# Substitutions in a nanobody against Bombilactobacillus shikimate kinase

The target was shikimate kinase from Bombilactobacillus, and the binder was a 114-residue nanobody. Every structure and binding effect described here was computed, and none was measured.

Target sequence: MMDIVLTGFMGSGKTTIGPLLAQELRLPFFDLDVQIVQLTGCSIVELFEDGENYFRQKEQEVLQKVIKQPGVLALGGGTPTRPSNRELLRHSGAQIILLEAQIQTIWQRLQQTQVQRPLVQTKDQLVALKKQRQKNYQQVANLCVQTDNYTPQQVVKQIAEQVLILRGSENYRN

Starting nanobody: QVQLVESGGGLVQAGGSLRLSCAASGSFPEFALRGWYRQAPGKQRELVAAIDKGGRTNYADSVKGRFTLSRDNAKNTVYLQMNSLKPEDTAVYYCNVMSIDNYWGQGTQVTVSS

Numbering ran sequentially along each chain, without an antibody numbering scheme.

The starting design sat against a target strand carrying Leu143 and Cys144 and a helix spanning Gln154 to Arg167. In CDR1, Phe31 lay along the strand, while Leu33 bridged strand and helix. CDR2 reached the target's Gly93, Gln95, Gln138 and Asn142, as well as the end of the helix. In CDR3, Met98 and Ile100 rested on the helix, and Asp101 hydrogen-bonded to the target's Tyr150.

Each mutant was made from the best design so far, called the template, and compared with it.

## 1. D52F

Asp52 in CDR2 hydrogen-bonded to the target's Gln95 and packed against Asn142, Leu143 and Leu166. Phenylalanine caused a large predicted loss, and the template was kept. No reliable pose emerged. The ring could not form the hydrogen bond and was probably too bulky for the site.

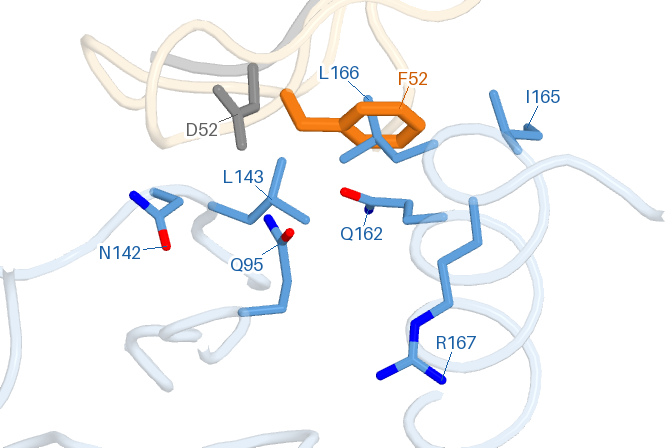
D52F laid onto the template's pose near target Gln95, Asn142, Leu143 and Leu166, with the old side chain gray, the new one orange and target residues blue. Dashes in these pictures mark polar contacts in a single prediction; the description keeps to bonds found in a majority of the models.

## 2. R56Y

Arg56 in CDR2 hydrogen-bonded to the target's Gln95 and the backbone of Gly93. With tyrosine, predicted binding was essentially unchanged, so the template stayed. Tyr56 lay against the target's Leu166 and Arg167 instead, while binder Phe31 lost its backbone bond to Cys144 and Lys53 its packing on Asn142. The new packing may have offset these losses.

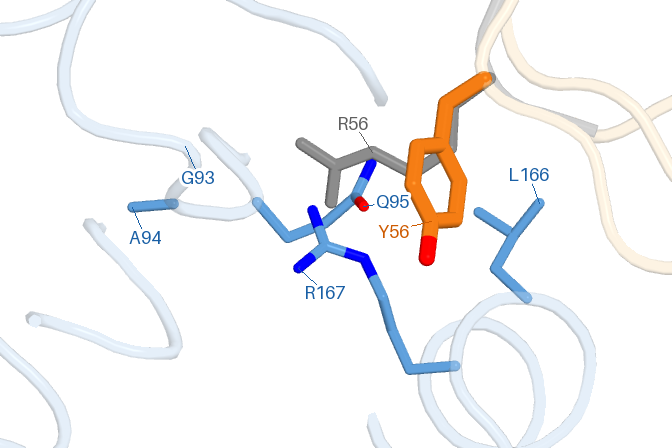
R56Y with target Gly93, Gln95, Leu166 and Arg167.

## 3. L33I

Leu33 in CDR1 nestled among the target's Leu143, Gln162, Ile165 and Leu166. Isoleucine was predicted to impair binding and was not kept. It no longer reached Ile165, which framework Leu47 now touched. Binder Asp52 lost its contacts with Gln95 and Leu143, and Phe31 its backbone bond to Cys144. Branching closer to the backbone apparently suited this hydrophobic patch less well.

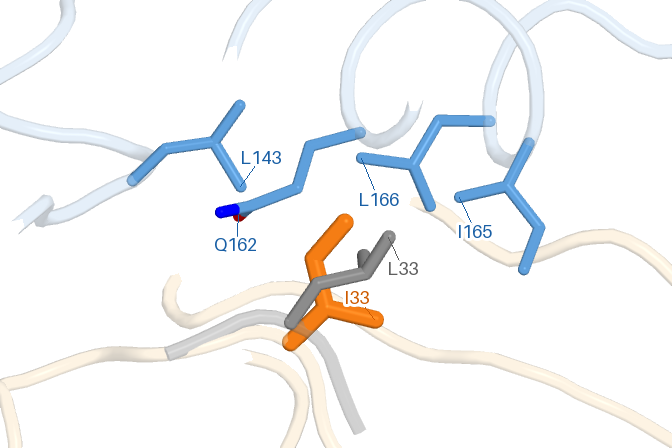
L33I with target Leu143, Gln162, Ile165 and Leu166.

## 4. M98N

Met98 in CDR3 rested on Gln162 and Ile165 of the target helix. Asparagine improved predicted binding, and this mutant became the template. Asn98 hydrogen-bonded to Gln158 and, through its backbone, to Gln162. The backbone of binder Ile100 also bonded to Gln158, and Leu47 packed against Ile165. A short amide seemed a better partner for these glutamines than a nonpolar chain.

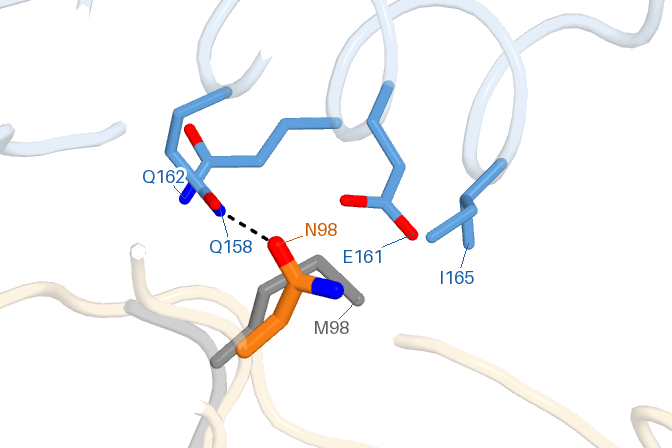
M98N with target Gln158, Glu161, Gln162 and Ile165.

## 5. A32S

Ala32 in CDR1 only grazed the target's Leu143. Serine left predicted binding about the same and was not adopted. It made the same marginal contact, and its hydroxyl apparently found no partner.

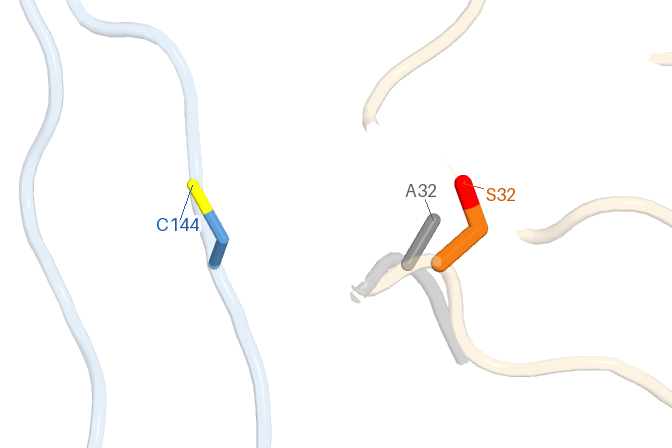
A32S beside target Cys144.

## 6. N98Q

Asn98 in CDR3 hydrogen-bonded to the target's Gln158 and Gln162. Predicted binding was reduced with glutamine, so asparagine stayed. Gln98 packed against Ile165 without either bond, and binder Lys53 lost its packing on Asn142. The extra methylene probably carried the amide out of bonding position.

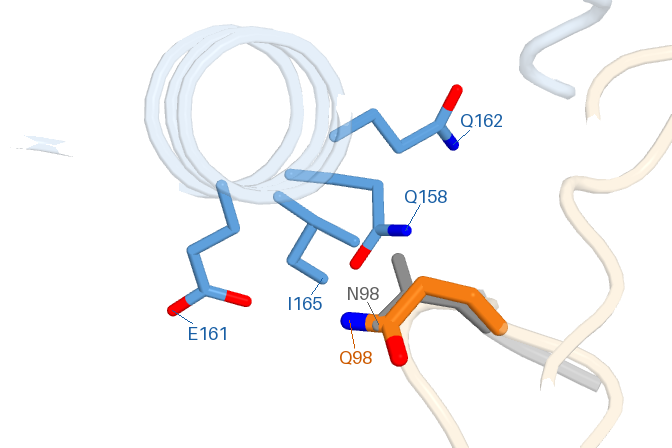
N98Q with target Gln158, Glu161, Gln162 and Ile165.

## 7. L33T, R56Y and N58Y

Leu33 filled the hydrophobic patch between the target's strand and helix. Arg56 bonded to Gly93 and Gln95, close to the like charge of the target's Arg167. Asn58, also in CDR2, hydrogen-bonded to the backbone of Ile165 and touched Leu166.

Together, the substitutions greatly reduced predicted binding and were discarded. The mutant had no dependable pose. R56Y alone had been neutral on an earlier template, which cast suspicion on the smaller, polar Thr33 or the bulky Tyr58, but neither was isolated.

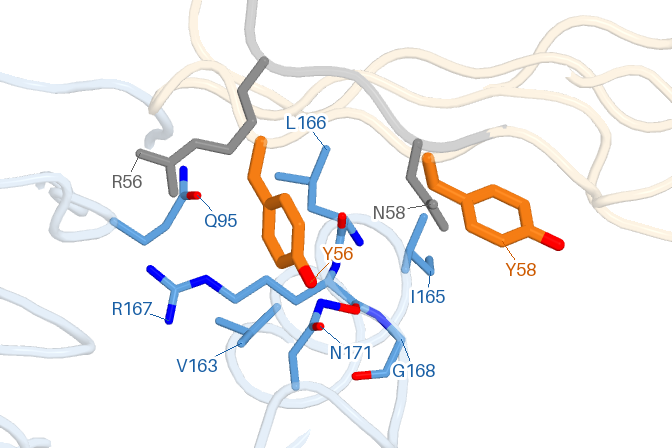
R56Y and N58Y laid onto the template's pose near target Gln95, Ile165, Leu166 and Arg167.

## 8. P29F

Pro29 in CDR1 brushed the target's Cys144 and Gln146. Phenylalanine brought a predicted gain and was carried forward. Phe29 made no consistent contact with the target in this model, so the contacts did not explain the result. Removing proline's backbone constraint may have let the loop settle differently.

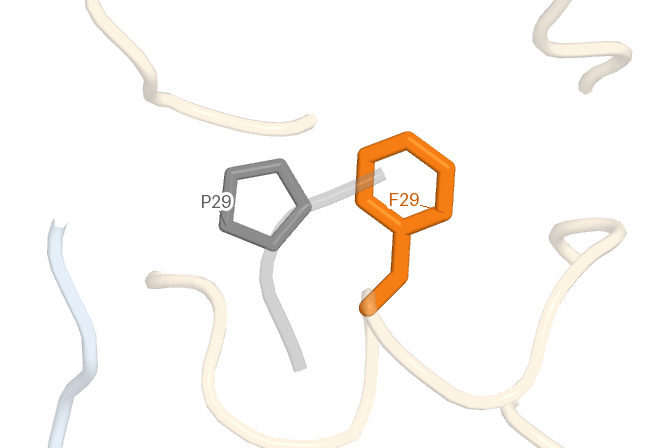
P29F, with the old binder laid onto the new pose and no target residue close enough to draw.

## 9. A32S

In the template now carrying Phe29, Ala32 still made only glancing contact with the target's Leu143. Serine again made no appreciable difference to predicted binding, and alanine was retained. Ser32 likewise skimmed Leu143 and formed no hydrogen bond to the target.

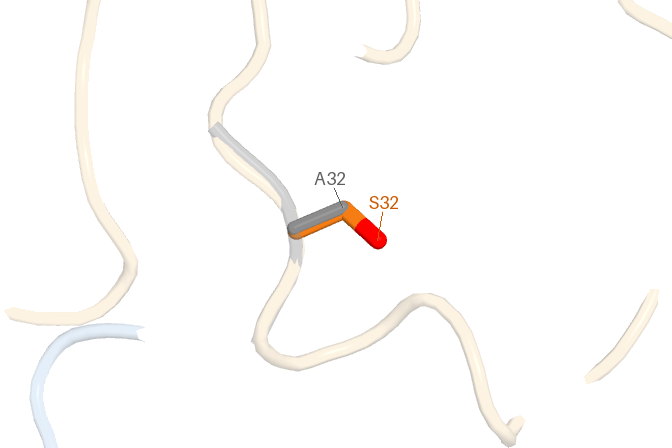
A32S, with no target residue close enough to draw.

## 10. N98M

Asn98 now bonded to both Gln158 and Gln162 on the target helix, with a backbone bond to Gln162 as well. Restoring methionine produced a large predicted loss, and the template stood. Met98 returned to packing against Gln162 and Ile165 without those bonds. This supported the inference that short-range hydrogen bonding mattered more here than nonpolar contact.

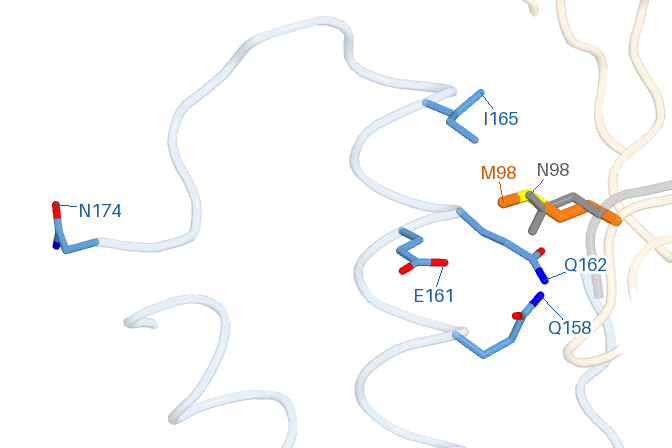
N98M with target Gln158, Glu161, Gln162 and Ile165.

## 11. K53L

Lys53 in CDR2 packed against the target's Asn142, and their backbones shared a hydrogen bond. Leucine was predicted to improve binding and entered the template. Leu53 kept both interactions, while binder Phe31 lost its packing on Leu143 and Asn98 its side-chain bond to Gln162. The contacts offered no clear explanation, although leucine may have been less costly to bury than a flexible, charged lysine.

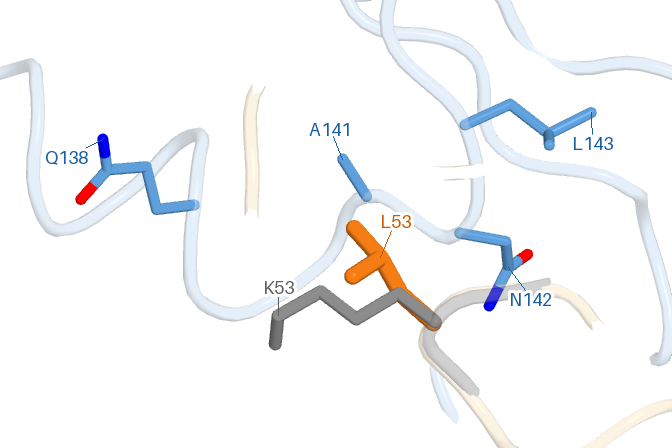
K53L with target Gln138, Ala141, Asn142 and Leu143.

## 12. F31T, A32S and D101E

By this point, Phe31 in CDR1 had no stable contact with the target, and Ala32 packed against Leu143. Asp101 in CDR3 hydrogen-bonded to the target's Tyr150. Predicted binding was improved, and all three substitutions were carried forward.

Thr31 also lacked a stable contact, and Glu101 kept the bond to Tyr150. Ser32 now packed against Leu143 and Cys144 and hydrogen-bonded to the Cys144 backbone. A smaller neighbor may have let serine reach the strand, but A32S alone had been neutral on earlier templates, and no single substitution could be credited.

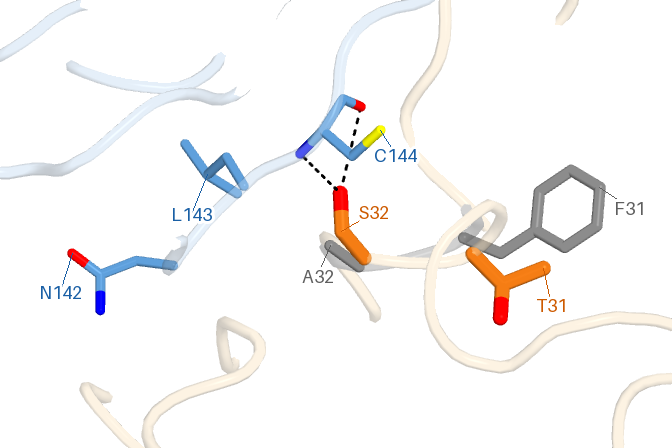
F31T and A32S with target Asn142, Leu143 and Cys144.

## 13. F29R, E30G and T31V

In this template, Phe29 lay against the target's Gln138 and Cys144, while its CDR1 neighbors Glu30 and Thr31 made no lasting contact. The combination gave a large predicted loss and was dropped. Arg29 packed against Gln146 instead, Gly30 grazed Cys144 through Gln146, and Val31 only brushed Cys144. Lost aromatic packing or a more flexible loop could have been responsible, but the effects were not separated.

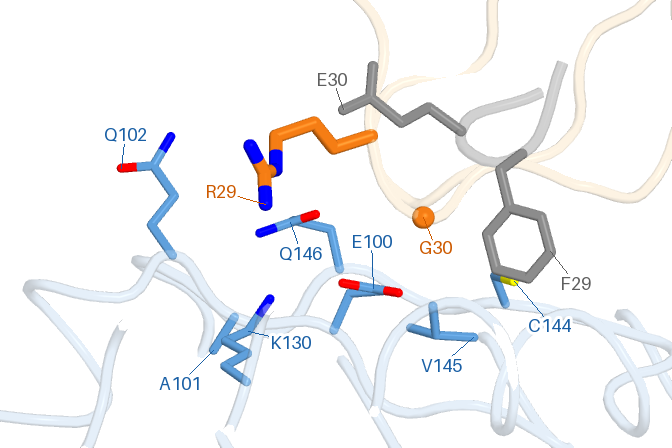
F29R and E30G, with the old binder laid onto the new pose, near target Cys144, Val145 and Gln146.

## 14. L33I

Leu33 still contacted the target's Leu143, Gln162, Ile165 and Leu166. On this template, isoleucine sharply reduced predicted binding, so leucine remained. Ile33 again missed Ile165, and binder Asp52 again lost its packing on Leu143. Binder Arg56 also came close to the like-charged target Arg167. Because the two isomers are equal in size, shape was the likely cause.

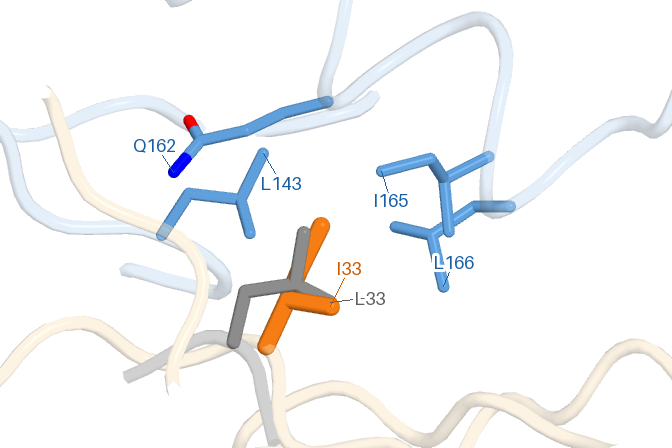
L33I with target Leu143, Gln162, Ile165 and Leu166.

## 15. L33A

Alanine replaced the same Leu33, which spanned the target's Leu143, Gln162, Ile165 and Leu166. The predicted loss was large, and the template was retained. Ala33 touched only Gln162. Binder Leu47 and Ala50 picked up contact with Ile165, and the Asn98 backbone bonded to Gln158, but these apparently could not compensate for an underfilled hydrophobic patch.

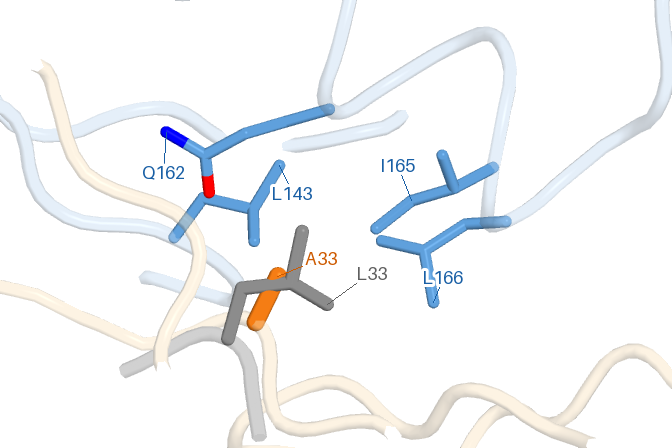
L33A with target Leu143, Gln162, Ile165 and Leu166.

## The best design and what the predictions favored

The best design was mutant 12, carrying P29F, F31T, A32S, K53L, M98N and D101E. Its predicted binding was greatly improved over the start, and its interface was modelled with confidence.

Final nanobody: QVQLVESGGGLVQAGGSLRLSCAASGSFFETSLRGWYRQAPGKQRELVAAIDLGGRTNYADSVKGRFTLSRDNAKNTVYLQMNSLKPEDTAVYYCNVNSIENYWGQGTQVTVSS

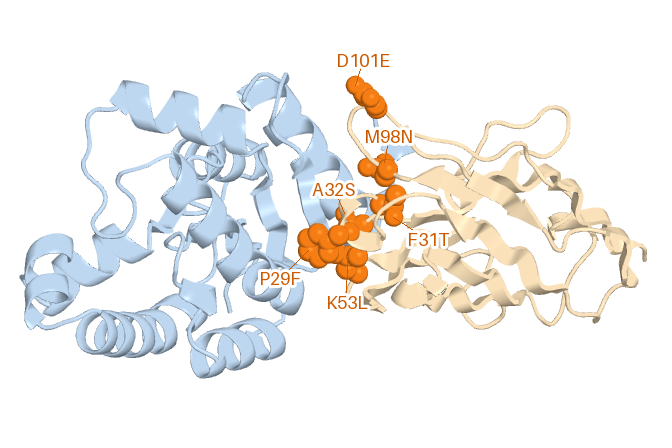
The final complex, with the target pale blue, the binder pale orange and side chains that differ from the start as orange spheres.

At the center, the predictions favored leucine at binder position 33, reaching across the target's Leu143, Ile165 and Leu166. On the polar side, they favored a short amide at position 98, with Asn98 bonding to the target's Gln158 and Gln162. At position 52, small, polar aspartate, bonded to the target's Gln95, was preferred to phenylalanine.

Around this core, the models favored phenylalanine over proline at binder position 29 and leucine over lysine at 53, for less certain reasons. Ser32, bonded to the target's Cys144 backbone, was favored only together with Thr31 and Glu101. Position 56 accepted arginine or tyrosine. Binder Asn58 and Ile100 on the helix, and an acidic residue at 101 facing the target's Tyr150, completed the interface, though their importance was never tested separately.

The predictions argued against shortening the side chain at binder position 33 or branching it near the backbone, against longer side chains at 98, and against a bulky aromatic ring at 52.